# An antibody Fv against an RNA-binding S4 domain protein

The target was an RNA-binding S4 domain-containing protein from Actinomycetes: MAHPGTEPVDVPIRDTAIRLGQFLKLSGLIDSGADAKAVIANGLVTVNGEVENRRGRQLQPADVVMFAGRGARVAAG

The starting binder was an antibody Fv: VH: EVQLEESGPELVKPGASVKISCKASGYDFPDSFMNWLRQKPGQGLEWIGWVFPKEEFYNEKFKDKATLTADTSSSIVYMHLSSLTSDDNAVYFCTRNEEEISFAYWGEGTLLTVSS VL: DILMTQTPLSLPVSLGDQASISCRSSQSPLSSNGKKLREWYLQKPGQSPTLLIYKISNRASGVPDRFSGSGSGTDFTLKISRVEAEDLGVYYCFQINDTLFTFGAGTKLEVK

Predicted starting complex, target first:
């Protein structure tokens, strides 16, 4: 049954892809004034259940990002 | 140079609450995350949680004991500990990450003594 | 839950000896990058801990080359090739796995 983040919020993107660092801000998983570099580099962010250490990871529709027990899914615009 | 200044030692009675603070200087606090850790007398290190601008995350063990907050404009993080018992006797460290190092900088520790 | 088993808990040495401290995680990290999120800290008496090794094998600034880290799978190890008096204290391994921060119980390195 439900764990934190089992129902990620759908977040539409304008293009066919978005970089992980940009998506963390767009989705509100991190504050728009913050830099995701530290939390990504320290393994605090997952993409599709796996730790992602690259801020430039390209995300596509259906990808699910988790941070601090909260989740967002990339959606087509 | 980054420095972390923790609030001074606390002596409190059982059942009380305490709020301890950690001020970061010499660096831009909002672009990093800060941690609180506990070390009971003669024991090892336990991670309590971290604070990142507008986000906090807890070790499940401490979810009902600790509340972490931050004032990013003054570069101060706070930890509120509730319903104190002698089991909470410990030194509490604040730390700050740097790049890929989770505990790059350490405060000197805040001694908490819960005594009647 | 992830358990970190650090061995030994006490390590008496003579100065100049080689020392070896091991940690084992009950679970592998979720990704290959997770195994790089392993660190070693030294806490000298009366002081806060300080970083020795990050990302398994990288020495922090100012750490002598007699310290080396290694690891694979669920295990990682700290070695000191020639123990000096300034190396005495309690060593802690640390790992981040699936957002959970976990320390080993510590190894007291002492002369005897």
């Amino acid at each position: 049954m439900a764990h934190p983040g089992t129902e990620p919020v759908d977040v539409p993107i304008r293009d066919t892809a978005i970089r992980l660092g940009q998506f963390l801000k767009l989705s509100g998983l991190i504050d728009s004034g913050a830099d995701a570099k530290a939390v990504i580099a320290n393994g605090l962010v997952t993409v599709n259940g796996e730790v992602e250490n690259r801020r430039g990871r390209q995300l596509q529709p259906a990808d699910v990002v988790m941070f601090a027990g909260r989740g967002a899914r990339v959606a087509a615009g | 140079e980054v420095q972390l200044e923790e609030s001074g030692p606390e002596l409190v009675k059982p059942g009380a609450s305490v709020k301890i603070s950690c001020k970061a200087s010499g660096y831009d606090f909002p672009d990093s995350f800060m941690n609180w850790l506990r070390q009971k007398p003669g024991q090892g290190l336990e991670w309590i949680g971290w604070v990142f601008p507008k986000e906090e995350f807890y070790n499940e063990k401490f979810k009902d004991k600790a509340t972490l907050t931050a004032d990013t404009s003054s570069s101060i993080v706070y930890m509120h500990l509730s319903s104190l018992t002698s089991d909470d006797n410990a030194v509490y460290f604040c730390t700050r990450n740097e790049e890929e190092i989770s505990f790059a900088y350490w405060g000197e520790g805040t001694l908490l003594t819960v005594s009647s | 839950d992830i358990l970190m088993t650090q061995t030994p808990l006490s390590l008496p040495v003579s100065l100049g000896d080689q020392a070896s401290i091991s940690c084992r995680s009950s679970q592998s990290p979720l990704s290959s990058n997770g195994k790089k999120l392993r660190e070693w800290y030294l806490q000298k008496p009366g002081q806060s801990p300080t970083l020795l090794i990050y990302k398994i094998s990288n020495r922090a600034s100012g750490v002598p080359d007699r310290f080396s880290g290694s690891g694979s799978g669920t295990d990682f190890t700290l070695k000191i090739s020639r123990v000096e008096a300034e190396d005495l204290g309690v060593y802690y391994c640390f790992q981040i796995n699936d957002t959970l921060f976990t320390f080993g119980a510590g190894t007291k390195l002492e002369v005897k």

The site included a target helix carrying Asp35, Val39 and Asn42, a hydrophobic patch around target Leu44 and Phe67, and neighbouring loops. At the start, heavy-chain Phe33, Trp50 and Phe52 lay against this patch, while light-chain Thr99 and Phe101 also reached target Leu44. Residues are numbered sequentially along each chain, not by an antibody scheme.

All structures and binding outcomes described here came from prediction, not experiment. Each variant was made from the running best and compared with it.

## Target Leu44 and the heavy-chain CDR-H2 loop

The first variant changed light-chain phenylalanine 101, which rested on target Leu44, to threonine. This was predicted to be severely damaging, and the starting design was retained. The variant could not be placed on the target with confidence. A small polar side chain probably could not supply the ring's hydrophobic packing, whether against the target or within the Fv.

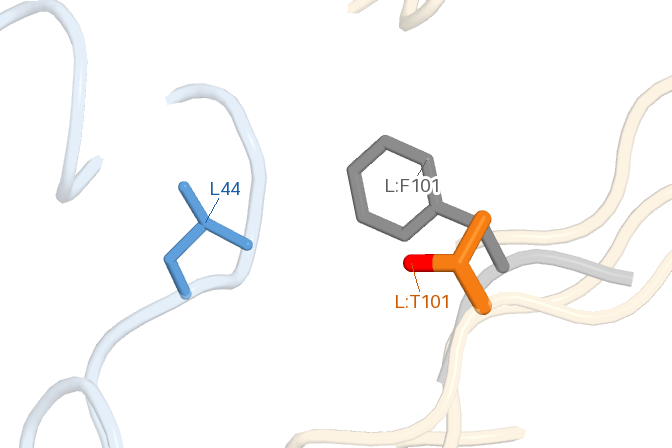
Light-chain phenylalanine 101 to threonine beside target Leu44, with the old side chain gray, the new one orange and the target blue. In every panel, a dashed line is a polar contact in that particular model; the discussion ignores those that don't recur across predictions.

Heavy-chain glutamate 55, which touched target Phe67 and formed a salt bridge with target Arg70, was changed to tyrosine. The modelled interaction got stronger, and this variant became the running best. The tyrosine packed against target Asp35 and Phe67 and hydrogen-bonded to target Asp35 and the backbone of target Asp31.

The pose also shifted: heavy-chain Lys54 gained a salt bridge to target Asp35, the backbone of heavy-chain Asp31 bonded to target Asn42, and heavy-chain Phe52 left target Ile30 and Ala34 for Ala38. A ring tipped with a hydroxyl seemed well suited to this border between hydrophobic and polar surface.

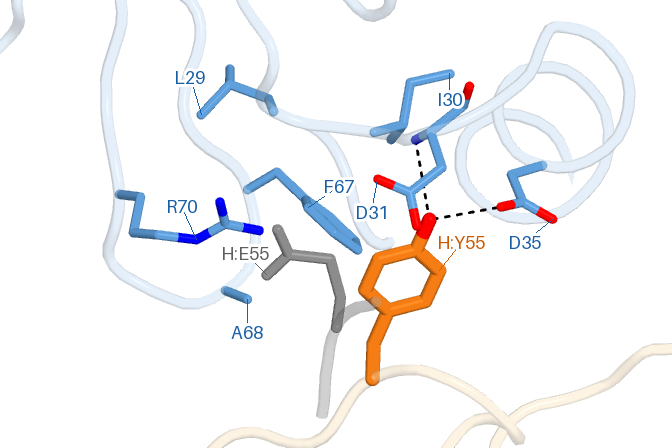
Heavy-chain glutamate 55 to tyrosine, with target Asp31, Asp35, Phe67 and Arg70.

Next, heavy-chain phenylalanine 57, lying over target Ala68 and Gly69, became asparagine. The replacement was predicted to be tolerated but brought no advantage and was not kept. Asparagine still reached target Ala68, suggesting that a ring was dispensable here.

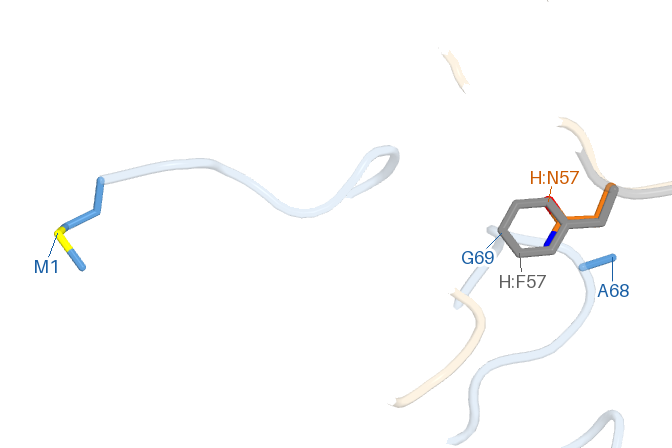
Heavy-chain phenylalanine 57 to asparagine, near target Ala68 and Gly69.

Another variant changed the same heavy-chain phenylalanine 57 to isoleucine, along with light-chain threonine 99, then touching target Met66, to serine. Predicted binding diminished sharply, and both were discarded. No reliable pose emerged to explain why. Since asparagine had been tolerated, loss of the ring alone was an unlikely cause; isoleucine's branched shape or the missing threonine methyl may have mattered.

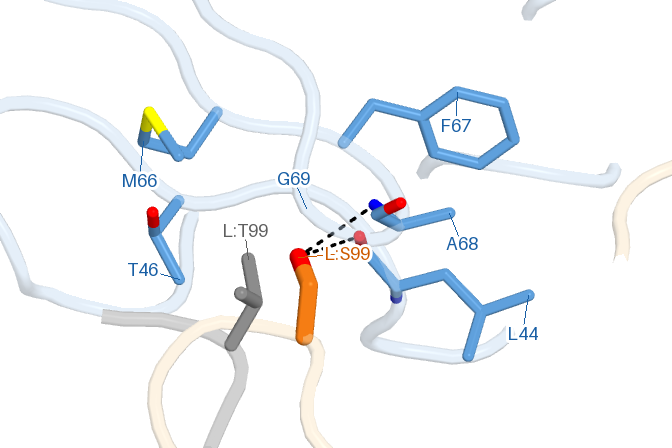
Light-chain threonine 99 to serine, with target Thr46, Met66, Phe67 and Gly69.

Heavy-chain glutamate 56, which only grazed target Ala68, was shortened to aspartate. The variant performed about as well in silico as the running best, which stayed in place. Aspartate was equally peripheral, although heavy-chain Glu100 gained a hydrogen bond to target Asn53. Side-chain length apparently mattered little at this edge.

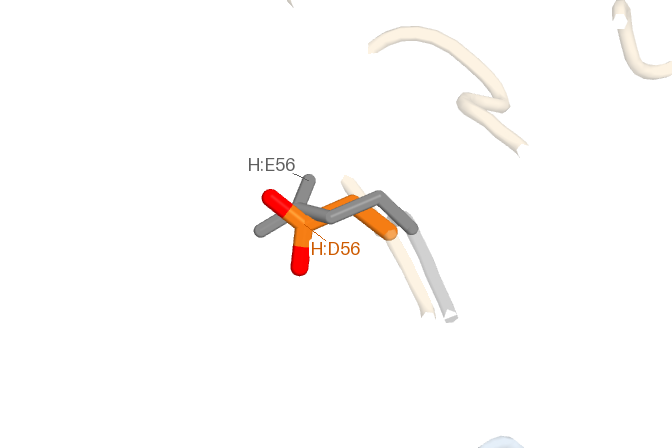
Heavy-chain glutamate 56 to aspartate, with no target residue near enough to be drawn.

## Target Asn42 and the loop around Glu50

Heavy-chain phenylalanine 33 to glutamate was paired with light-chain leucine 100 to asparagine. The phenylalanine had covered target Asn42 and Leu44, whereas the leucine had no consistent target contact. The pair underperformed badly in silico and was dropped. No dependable pose was found. Burying a charge beside target Leu44 could have been costly, though the light-chain replacement may have contributed too.

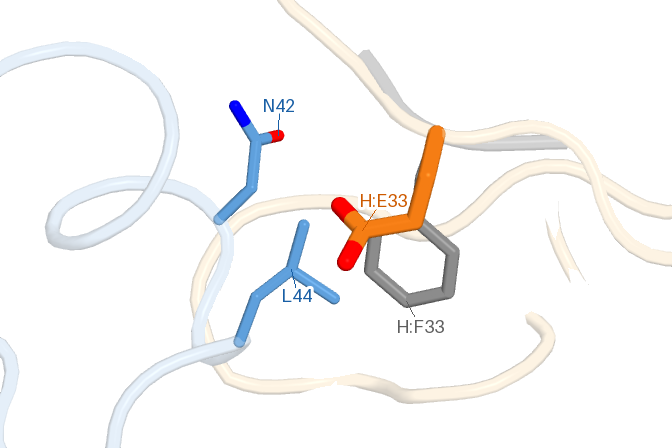
Heavy-chain phenylalanine 33 to glutamate, laid onto the earlier design's pose, with target Asn42 and Leu44.

Heavy-chain phenylalanine 57 to asparagine, over target Ala68 and Gly69, was then combined with light-chain serine 31 to threonine, beside target Glu50. The modelled interaction was essentially unchanged, and neither was adopted. Asparagine again touched target Ala68, and threonine hydrogen-bonded to target Glu50. Such a bond competes with water, which may explain why it brought no evident benefit.

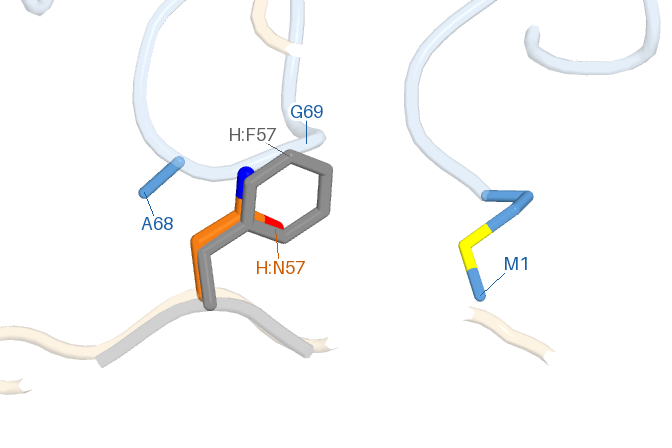
Heavy-chain phenylalanine 57 to asparagine, with target Met1, Ala68 and Gly69.

The next variant changed heavy-chain glutamate 99 to aspartate and light-chain isoleucine 96 to phenylalanine. The glutamate had only brushed target Ala41 and Asn42, and the isoleucine had no regular partner on the target. These replacements were predicted to be tolerated, without displacing the running best. The aspartate remained marginal, while the new ring lay against target Thr46 and Val51. Why the added packing gave no gain was unclear.

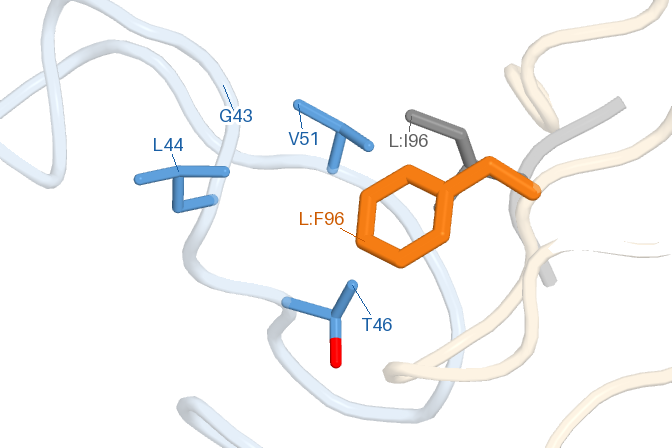
Light-chain isoleucine 96 to phenylalanine, with target Leu44, Thr46 and Val51.

Heavy-chain phenylalanine 52 to leucine came together with light-chain asparagine 97 to tyrosine. The phenylalanine had pressed on target Ala38, Val39 and Leu44, while the asparagine scarcely reached target Gly49. The combination was predicted to boost binding greatly and became the running best.

The new tyrosine lay along target Gly49 and Glu50, and light-chain Arg38 gained a salt bridge to that glutamate. The leucine made only light contact, but heavy-chain Tyr55 now reached target Val39. Glycine leaves backbone accessible to a flat ring, and the smaller leucine may have let CDR-H2 settle against the helix. Neither replacement was tested alone.

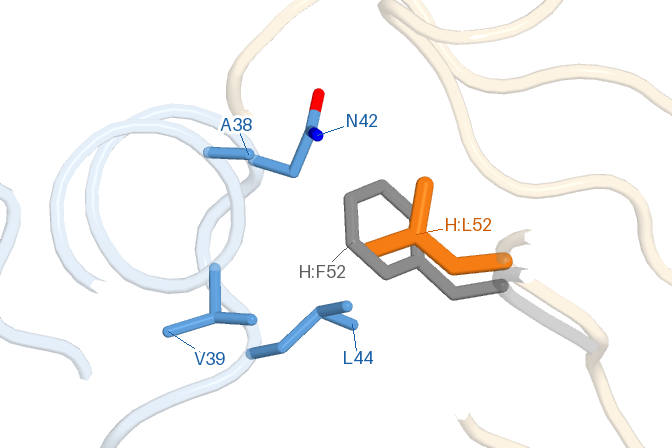
Heavy-chain phenylalanine 52 to leucine, with target Ala38, Val39, Asn42 and Leu44.

## The surface from target Ala68 to Asn42

On this new background, heavy-chain phenylalanine 57, still against target Ala68 and Gly69, was again changed to asparagine. Predicted binding held about level, and phenylalanine stayed. As before, only the contact with target Ala68 survived, so the packing on target Gly69 seemed to add little.

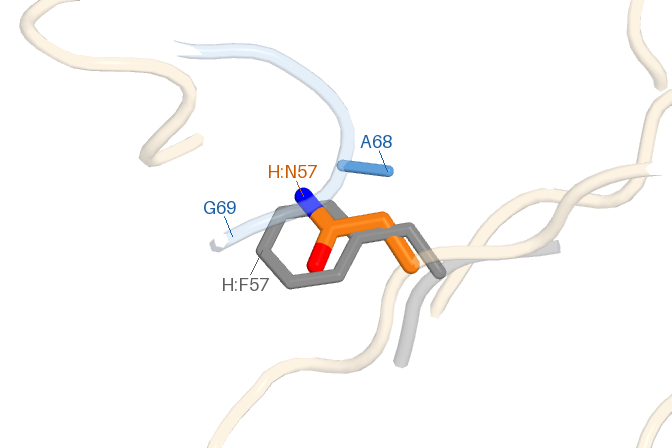
Heavy-chain phenylalanine 57 to asparagine, beside target Ala68 and Gly69.

Heavy-chain tryptophan 50 to tyrosine was tried with light-chain tyrosine 97 to phenylalanine. The tryptophan had spanned target Leu44, Phe67 and Ala68, and the light-chain tyrosine had covered target Gly49 and Glu50. The modelled interaction got much weaker, and the variant was set aside.

Heavy-chain Tyr50 reached only target Leu44, light-chain Phe97 made no lasting contact, and the salt bridge to target Glu50 disappeared. Aromatic character alone was apparently insufficient: the breadth of the indole, the tyrosine hydroxyl or both probably mattered.

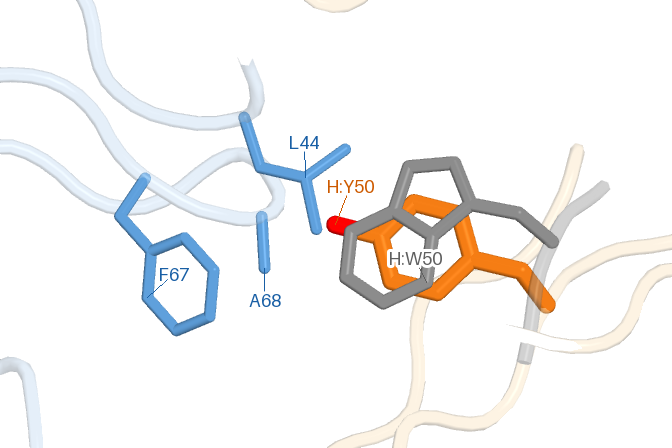
Heavy-chain tryptophan 50 to tyrosine, with target Leu44, Phe67 and Ala68.

Heavy-chain phenylalanine 33, on target Asn42 and Leu44, was next changed to alanine, and light-chain asparagine 33, which lacked a stable target contact, to serine. This variant outperformed the running best in silico and replaced it. The serine stayed uninvolved. The alanine packed against target Asn42 and hydrogen-bonded to it through its own backbone, while heavy-chain Asn97 gained a bond to the backbone of the same target residue.

Removing the ring plausibly let target Asn42 nestle closer, without the charge that glutamate had introduced earlier. The alanine's contribution was not isolated, however.

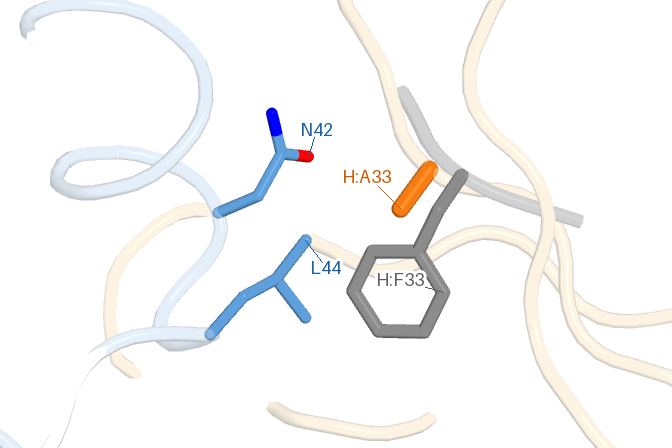
Heavy-chain phenylalanine 33 to alanine, with target Asn42 and Leu44.

## The flanks at target Asp35 and Glu50

Heavy-chain tyrosine 55 to serine was combined with light-chain tyrosine 97 to glycine. The first ring had contacted target Ile30, Asp35, Val39 and Phe67, with hydrogen bonds to target Asp31 and Asp35; the second had rested on target Gly49 and Glu50. The change was predicted to be highly damaging, and both tyrosines were retained.

Serine only skimmed target Val39, and glycine target Thr46. The pose shifted, breaking the salt bridge from heavy-chain Lys54 and bringing heavy-chain Asp31 near the like charge of target Asp35. The rings had probably helped to hold the Fv in register.

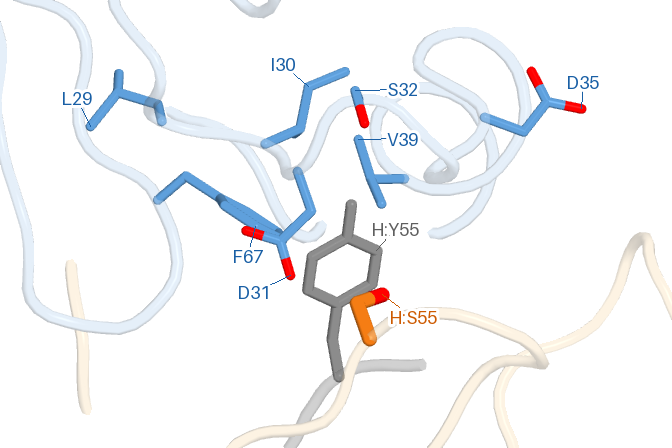
Heavy-chain tyrosine 55 to serine, with target Ile30, Asp31, Asp35, Val39 and Phe67.

The same heavy-chain tyrosine 55 was then changed to leucine, and heavy-chain lysine 54, the salt-bridge partner of target Asp35, to arginine. Together they were predicted to diminish binding and were not carried forward. Arginine preserved the salt bridge, but leucine touched only target Asp35 and lacked the tyrosine's hydrogen bonds. Those losses offered the likelier explanation, although an effect of arginine could not be excluded.

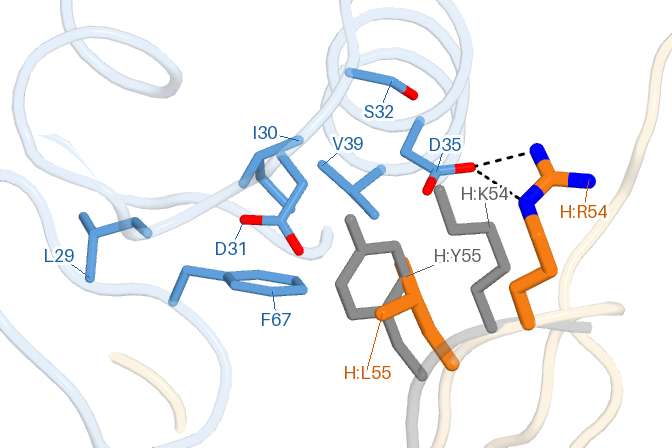
Heavy-chain tyrosine 55 to leucine and lysine 54 to arginine, with target Asp31, Asp35, Val39 and Phe67.

Heavy-chain phenylalanine 57 to tryptophan, over target Ala68 and Gly69, was paired with light-chain isoleucine 96 to glutamate, at a position that by now touched target Val51. The modelled interaction got weaker, leaving the running best unchanged. Both new residues kept those contacts, but light-chain Arg38 lost its salt bridge to target Glu50 as CDR-L1 formed other hydrogen bonds. The added carboxylate may have repelled target Glu50 or competed for the arginine, though the bulkier tryptophan could also have played a part.

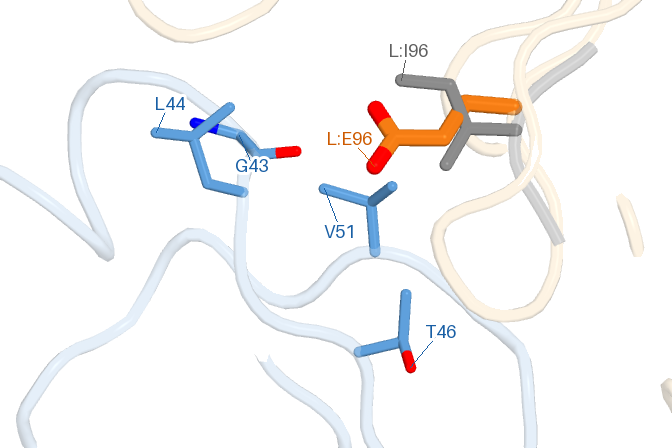
Light-chain isoleucine 96 to glutamate, with target Leu44, Thr46 and Val51.

## The whole interface

The best design overall was: VH: EVQLEESGPELVKPGASVKISCKASGYDFPDSAMNWLRQKPGQGLEWIGWVLPKYEFYNEKFKDKATLTADTSSSIVYMHLSSLTSDDNAVYFCTRNEEEISFAYWGEGTLLTVSS VL: DILMTQTPLSLPVSLGDQASISCRSSQSPLSSSGKKLREWYLQKPGQSPTLLIYKISNRASGVPDRFSGSGSGTDFTLKISRVEAEDLGVYYCFQIYDTLFTFGAGTKLEVK

It carried heavy-chain phenylalanine 33 to alanine, phenylalanine 52 to leucine and glutamate 55 to tyrosine, with light-chain asparagine 33 to serine and asparagine 97 to tyrosine. It far outperformed the starting Fv in silico, and its interface was predicted with confidence.

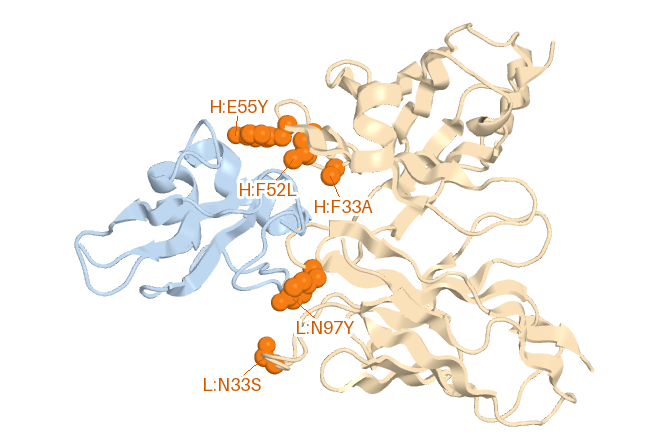
The final complex, with the target pale blue, the binder pale orange and side chains that differ from the start as orange spheres.

The predictions favored a hydrophobic centre with a tyrosine and a positive charge on each flank. Centrally, the broad ring of heavy-chain Trp50 covered target Leu44, Phe67 and Ala68. Heavy-chain Tyr55 and Lys54 engaged the flank at target Asp35, and light-chain Tyr97 and Arg38 the flank at target Glu50. Smaller nonpolar residues at heavy-chain positions 33 and 52 appeared to suit the helix, though each arrived with a second replacement. Heavy-chain positions 56 and 57 allowed some latitude, accepting aspartate and asparagine respectively.

The predictions argued against threonine in place of light-chain Phe101. On the less certain evidence of paired replacements, they also disfavored trimming heavy-chain Trp50, light-chain Thr99 or either flanking tyrosine, and placing new acidic side chains against target Leu44 or Val51.